Designing a minibinder against a bacterial peptidyl-prolyl isomerase

This site on a peptidyl-prolyl cis-trans isomerase from the Terrabacteria group poses a mixed chemical problem. Arginines and lysines lie among exposed backbone, small polar groups and hydrophobic side chains, so a binder must replace the water it displaces with suitable partners of several kinds. Every structure and binding outcome here is computed, and none comes from a measurement.

Target sequence: MGLALAAASFSLAACGASSSASGEGSASTSSSSSDTSSDSSTISDATDTSDQPTGPYASGVHHATIEVTDYGTISVALNANVAPITVSNFADLVEQGFYNGLTFHRVVKDFMIQGGDPNGDGTGGSDTTIKGEFSANGVKNDIAHVRGTISMARSSDYNSASSQFFIVQKTAASLNGRYAAFGNVTDGMDVVDAIVDATADKGDSNGILPKEDQPVIASITMVD

Starting binder, 63 residues: MTDEEIKEELEKNQPEFIKLVDEYFDDPEEKKTEKKAFYFALKDGGDEDLLKDFKKYLKENFK

A model of the two together, with the target as the first chain:
């Protein structure tokens, strides 16, 4: 069995993962564990990612729209009954305007599109990391990575997600139980497909697009 | 990377994954996507348990 690759070194140092980057546009104002309300206090510390959320997005199914410049609108349902920490974090970033002006910086045809990095190159994120809500990290999450699933990107650390997310273009069962799926597209998979068709051949070997080719997230808006 | 390059890399370095995909999936397009997903999950910081967890998922859901 010549499996040197699996033994070799995939404990990537998460160099600068979830970094403290105050990205262009809406920088996250990290705050105390109660900042899911409208207060602007700042905390950047790993224990906050282990607290269960208490704000308006701590349970239930919530809805958002992702407006992509020149492409259209992607509508998503977010399931805080399954992934309350993840949905609360995403919705709070949305309410802060954090995603507005960011991009889909990474596109892999017949797999997924990924965005939400203020650096636009895979190295950035919002200021606070969250607990990975998936079974490999001890948290029950039965949302499968099917076409339309929205899920959190992360580094090798299971608790390293912050703001980067991806939308699954084609069902990828290989991700199940290891990434925090938190909802699904309810309308606009034709927009996702159009993004892939227009950009996927321009990416590097990891699917990172040149900055000038990255579709722009004009806004994300909570609509419930 | 092209689909062929990903396939060749996985055939060389992850033959057990390829065997599982061929065992549990019939549709060539589904197989291709599973290979992409696994390949990029490994590059994004996956570890040797990624294959173990995939195998567990297949047994629980595809029988």

Each variant mutates the binder and is compared with the baseline, the best design up to that point.

Variant 1. Does Leu50Met make the binder stick better to the target? Prediction: yes, it improves binding. Leucine and methionine both lie against target Arg178 from helix 4. The contacts do not explain the gain, though a flexible, unbranched chain may fit the arginine more closely. Met50 joins the baseline.

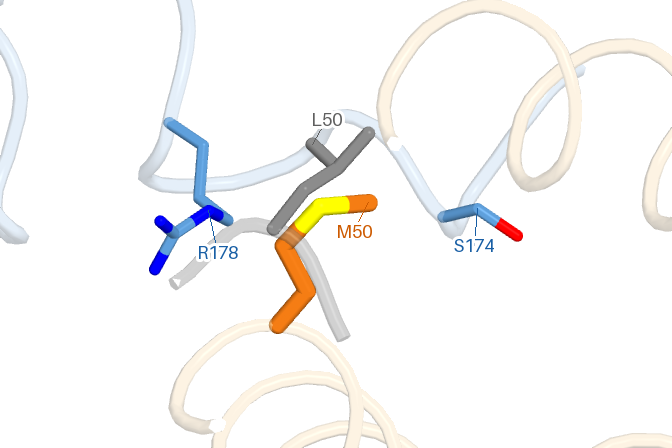
Leu50Met beside target Ser174 and Arg178, with the old side chain gray, the new one orange and target residues blue. Dashes in these pictures mark polar contacts in a single prediction; some don't hold up in repeat predictions, and the text doesn't count them.

Variant 2. Should I expect Asp22Asn + Asp49Glu + Asp53Ser to boost binding? Prediction: no, expect a decline. Position 22 in helix 2 has no lasting target contact, and position 49 in helix 4 only grazes target Arg178, before and after. Nearby, Ser53 trades a salt bridge to that arginine for a hydrogen bond and packing. The lost charge may matter, but no mutation is isolated.

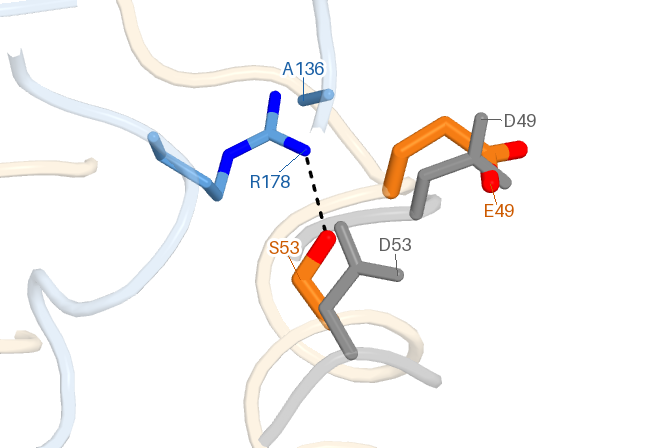
Asp53Ser and Asp49Glu with target Ala136 and Arg178.

Variant 3. Is Phe38Met + Ala41Gln + Asp44Ala a gain or a loss for binding? Prediction: seemingly a large loss. In helix 3, Met38 keeps little of phenylalanine's contact with target Ser174, Gln41 still meets target Tyr179, and Ala44 gives up a hydrogen bond to target Ser11's backbone. Binder Glu34 also loses a backbone hydrogen bond to Ser174, and binder Ala37 leaves target Leu175, suggesting that the helix seats less well.

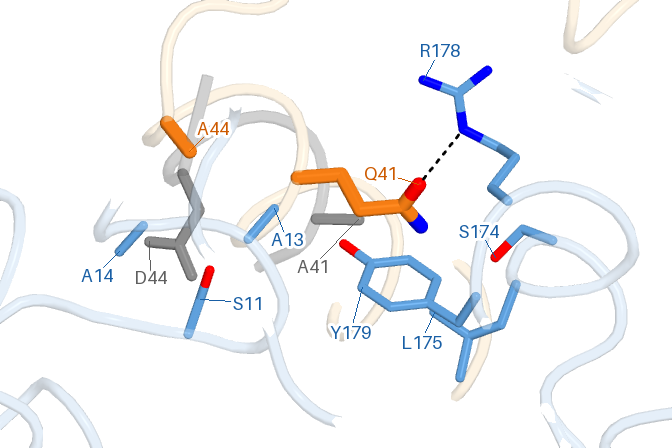
Asp44Ala and Ala41Gln with target Ser11, Ser174, Leu175, Arg178 and Tyr179.

Variant 4. Does Ala41Lys strengthen the binder's hold? Prediction: no, it makes binding much worse. Ala41 rests on target Tyr179, whereas the lysine variant cannot be placed reliably. A long, charged chain probably lacks room where a methyl group fits.

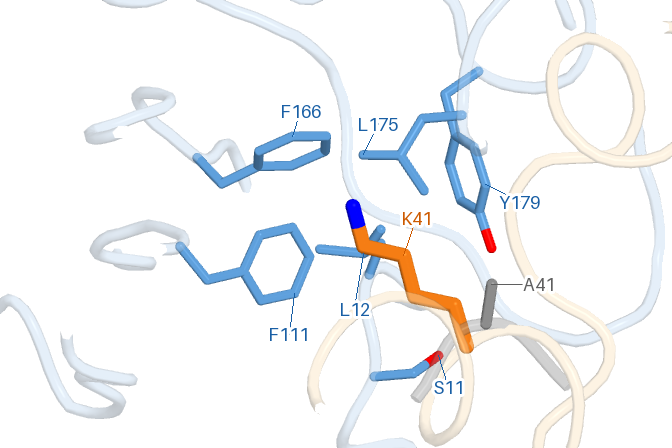
Ala41Lys overlaid on the earlier pose, near target Phe111, Leu175 and Tyr179.

Variant 5. Should I expect a boost from Glu30Ile + Asp49Ile + Asp53Ser? Prediction: no, expect a steep decline. Glu30 in helix 3 has no persistent target partner, while Asp49 brushes target Arg178 and Asp53 forms a salt bridge with it. The variant's pose is uncertain. Removing three acids may weaken attraction to this basic site, though their shares cannot be separated.

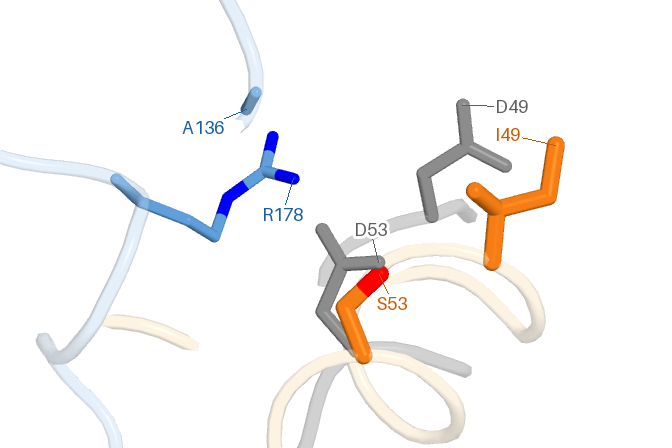
Asp53Ser and Asp49Ile overlaid on the earlier pose, with target Ala136 and Arg178.

Variant 6. Would you call Tyr57Ser a gain or a loss? Prediction: seemingly a loss. The tyrosine in helix 4 covers target Ala173 and Asn176, while serine offers only a hydrogen bond to Asn176. That bond apparently cannot repay the ring's lost surface.

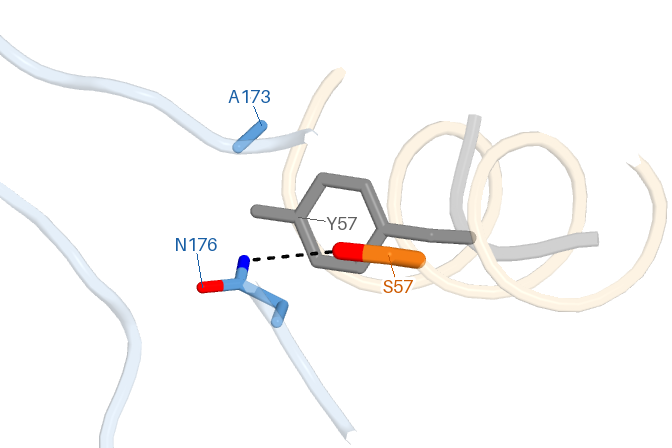
Tyr57Ser with target Ala173 and Asn176.

Variant 7. Does Asp47Phe make the binder stick better? Prediction: no, binding becomes far weaker. Asp47, in the loop between helices 3 and 4, forms a salt bridge with target Arg178. Phenylalanine leans on target Arg154 instead, which seems a poor substitute for pairing charges.

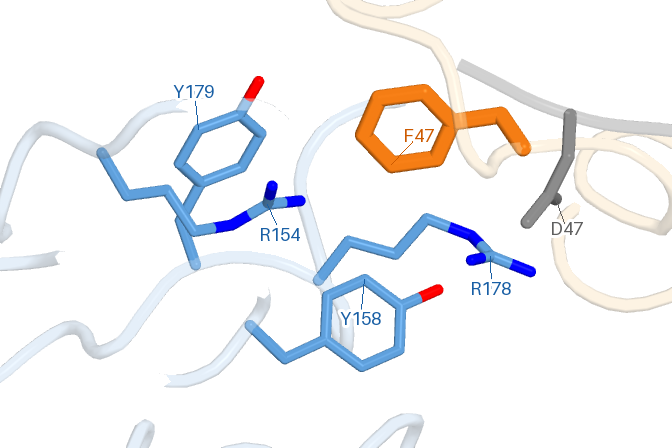
Asp47Phe with target Arg154, Tyr158, Arg178 and Tyr179.

Variant 8. Is Phe17Gln + Glu29Pro + Asp49Asn likely to boost binding? Prediction: no, expect a sharp drop. Phe17 in helix 2 and Asp49 only skim target Ser174 and Arg178, respectively, and Glu29 sits near the like-charged target Asp110. No dependable pose emerges for the variant. Proline in helix 3 or the loss of an aromatic ring might disturb the binder's own fold.

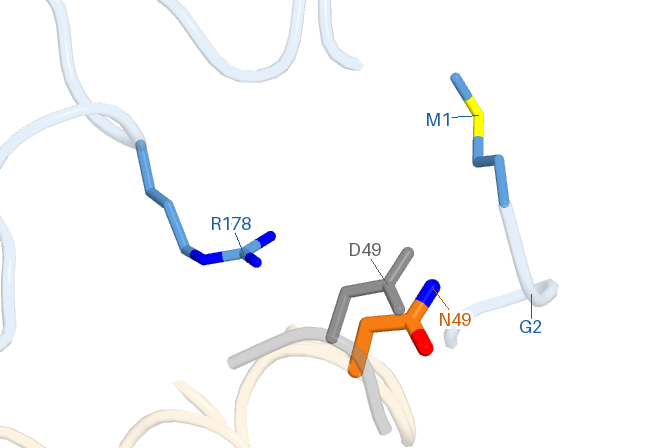
Asp49Asn with target Met1, Gly2 and Arg178.

Variant 9. Is Gly45Thr a gain or a loss? Prediction: seemingly a gain. Glycine at the end of helix 3 hardly reaches target Ser156, while threonine nestles against target Arg154 and Ser155. Binder Asp47 adds a salt bridge to Arg154 and packing against target Arg178, although binder Glu34 loses a backbone hydrogen bond to target Ser174. Threonine plausibly fills a gap and positions the neighbouring loop. It enters the baseline.

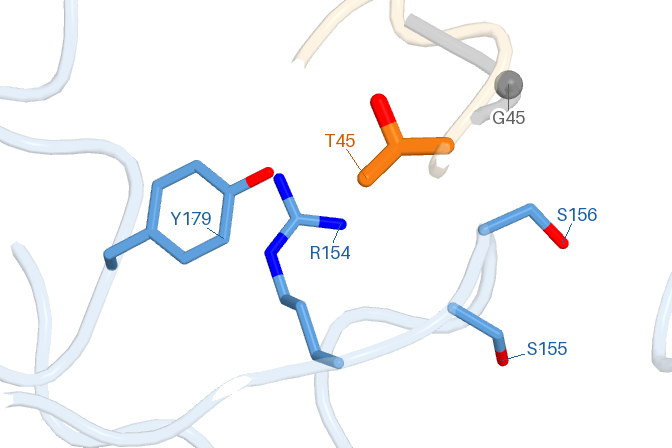
Gly45Thr with target Arg154, Ser155, Ser156 and Tyr179.

Variant 10. Does Phe54Ile tighten binding? Prediction: no, binding stays roughly where it was. In helix 4, isoleucine keeps the contact with target Ser174 but not Ala173. Binder Phe38 also slips off Ser174, and binder Thr45 off target Arg154. These contacts appear dispensable here, and the baseline keeps Phe54.

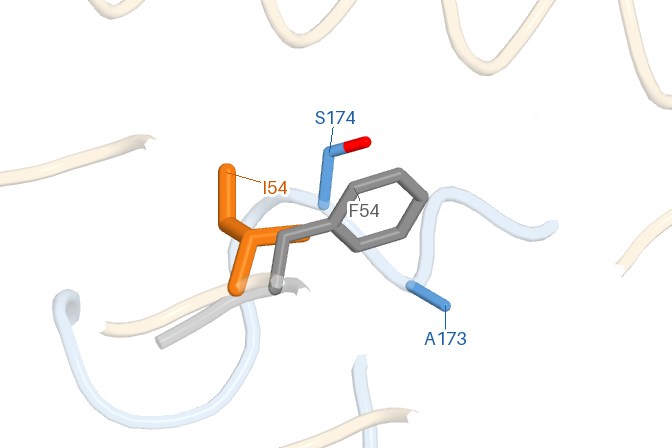
Phe54Ile with target Ala173 and Ser174.

Variant 11. Should I expect Ala37Met to boost binding? Prediction: no, expect a large decline. Methionine keeps alanine's contacts with target Phe111 and Leu175 and adds Ala172. Binder Glu34 regains its backbone bond and binder Lys36 reaches target Val108, but binder Thr33 loses its hydrogen bond to target Asp110's backbone. Despite the added contacts, the extra bulk probably shifts helix 3 out of its best fit.

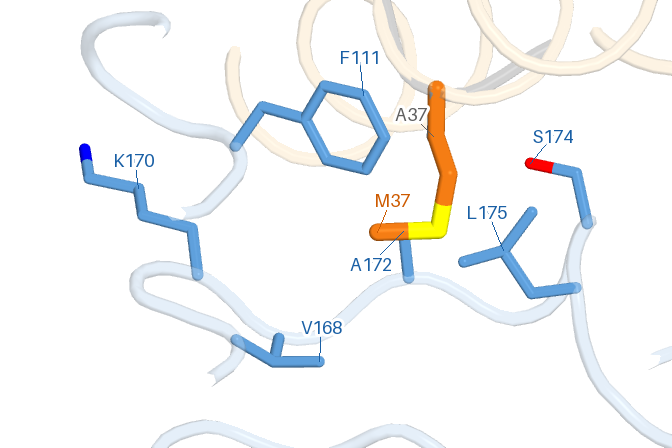
Ala37Met with target Phe111, Ala172 and Leu175.

Variant 12. Would Val21Ile + Thr45Gly + Met50Gln be a gain or a loss? Prediction: seemingly a loss. Position 21 in helix 2 stays clear of the target, and Gln50 still lies on target Arg178. Gly45 abandons target Arg154 and Ser155, while binder Asp47 loses its Arg154 salt bridge and its packing on Arg178. This mirrors variant 9 and implicates glycine, though the other mutations may contribute.

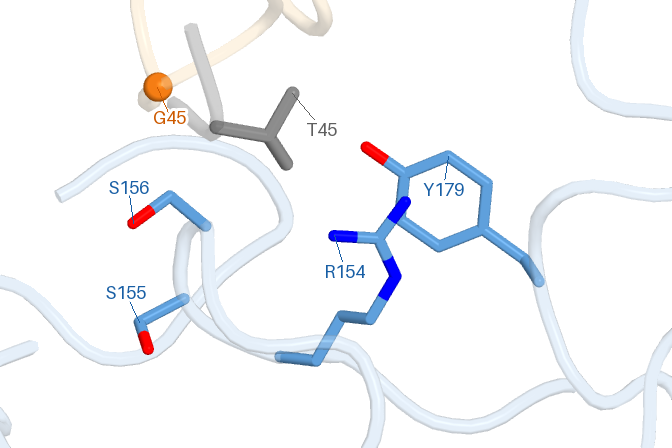
Thr45Gly with target Arg154, Ser155, Ser156 and Tyr179.

Variant 13. With Thr45 in place, does Asp47Phe improve the binder's grip? Prediction: no, it makes binding much worse. Salt bridges to target Arg154 and Arg178 give way to ring packing on target Tyr158 and Arg178. Binder Glu34 recovers its backbone bond to target Ser174, but that apparently cannot offset losing the acid.

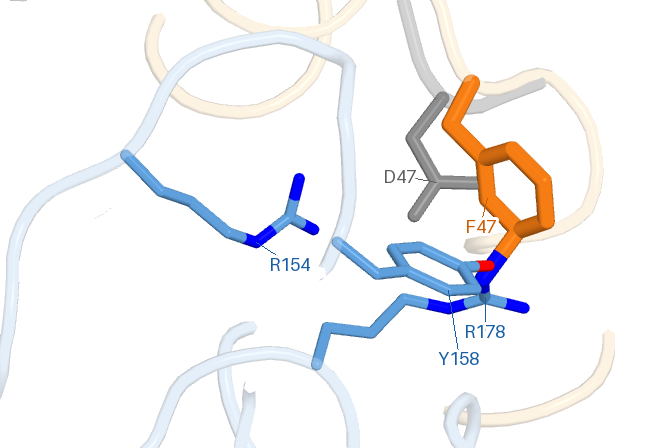
Asp47Phe with target Arg154, Tyr158 and Arg178.

Variant 14. Should Lys36Asn + Thr45Gly + Asp53Pro boost binding? Prediction: no, expect a severe decline. The mutations remove side chains that hydrogen-bond to target Lys109's backbone, touch target Arg154 and Ser155, and pair with target Arg178, respectively. The resulting pose is unreliable. Proline may also distort helix 4, but no single cause is established.

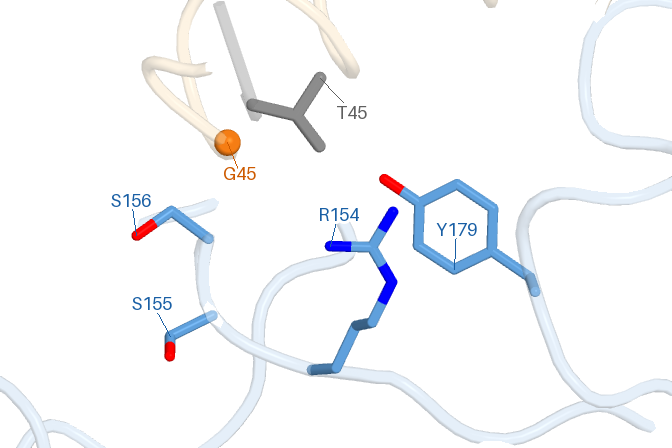
Thr45Gly with target Arg154, Ser155, Ser156 and Tyr179.

Variant 15. Is Phe40Tyr + Asp49Glu + Asp53Ser a gain or a loss? Prediction: seemingly a gain. Tyr40 in helix 3 preserves packing on target Val108, Phe111 and Asn206 and adds a hydrogen bond to target Ser205's backbone. Glu49 makes a backbone hydrogen bond with target Arg178, and Ser53 replaces its salt bridge there with a hydrogen bond. The latter two mutations also appear in the weaker variant 2, so tyrosine is a tempting explanation, but the backgrounds differ. All three pass into the baseline.

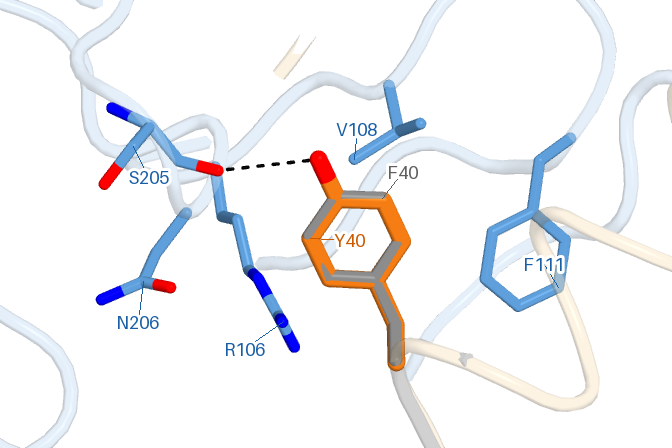
Phe40Tyr with target Arg106, Val108, Phe111, Ser205 and Asn206.

Variant 16. Does Phe17Leu + Asp47Phe + Glu49Lys make the binder stick better? Prediction: no, binding is far worse. Phe17 scarcely meets the target, but Asp47 engages target Arg154, Tyr158 and Arg178, and Glu49 has its backbone bond with Arg178. The variant finds no convincing placement. Exchanging two acids for a ring and a positive charge likely suits the arginines poorly.

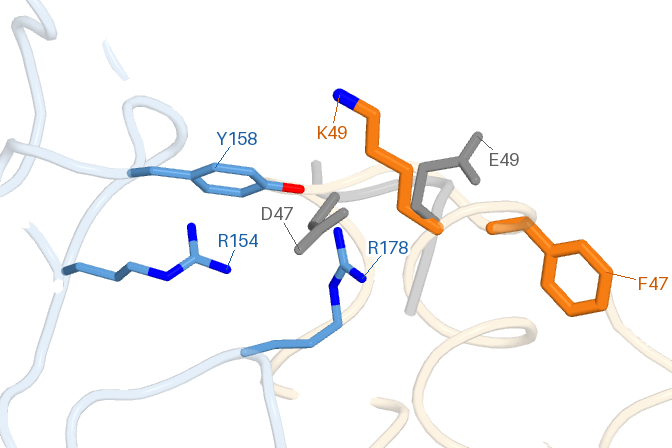
Asp47Phe and Glu49Lys overlaid on the earlier pose, with target Arg154, Tyr158 and Arg178.

Variant 17. Should I expect Phe38Val + Asp44Leu + Glu49Tyr to boost binding? Prediction: no, expect a major decline. In the baseline, Phe38 rests on target Ser174, Asp44 forms a salt bridge with target Arg106, and Glu49 bonds with target Arg178. The variant cannot be positioned with confidence, so lost packing and lost charge both remain possible causes.

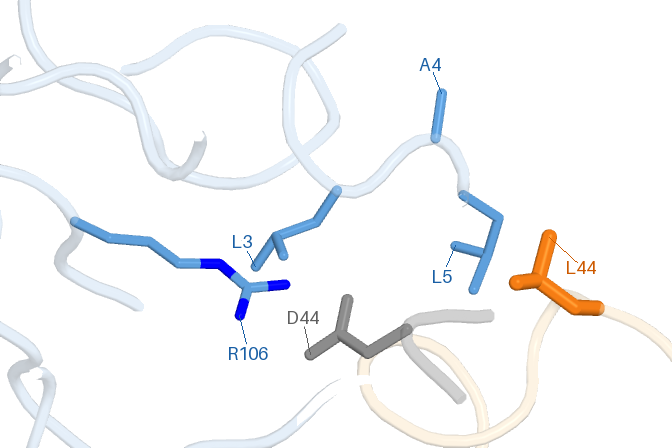
Asp44Leu overlaid on the earlier pose, with target Leu3, Ala4, Leu5 and Arg106.

The best design is variant 15, carrying Phe40Tyr + Gly45Thr + Asp49Glu + Leu50Met + Asp53Ser. Its interface is modelled with confidence, and it is predicted to bind far better than the starting binder.

Final sequence: MTDEEIKEELEKNQPEFIKLVDEYFDDPEEKKTEKKAFYYALKDTGDEEMLKSFKKYLKENFK

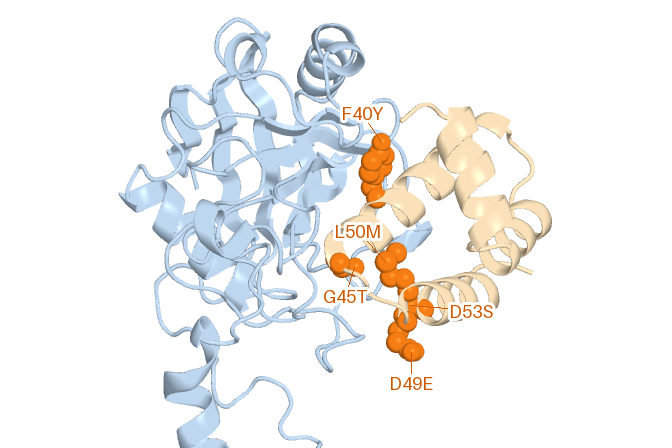
The final complex, with the target pale blue, the binder pale orange and side chains that differ from the start as orange spheres.

What does this target want from a binder? The predictions favor a closely seated helix 3, with small alanines at 37 and 41 facing target Phe111, Leu175 and Tyr179. Binder Thr33, Glu34 and Lys36 supply hydrogen bonds to the target's backbone, and an aromatic ring at 40 covers target Val108 and Phe111, with tyrosine also reaching Ser205.

Around the target's arginines, they favor an acid at 47, supported by threonine at 45 and methionine at 50. Binder Asp44 pairs with target Arg106, though it is never tested alone. In helix 4, Tyr57 is preferred over serine, while 54 tolerates isoleucine and 53 can do without its charge. The predictions argue against bulk at 37 or 41, phenylalanine at 47 and glycine at 45, and, less certainly, against helical prolines or removing several acids at once.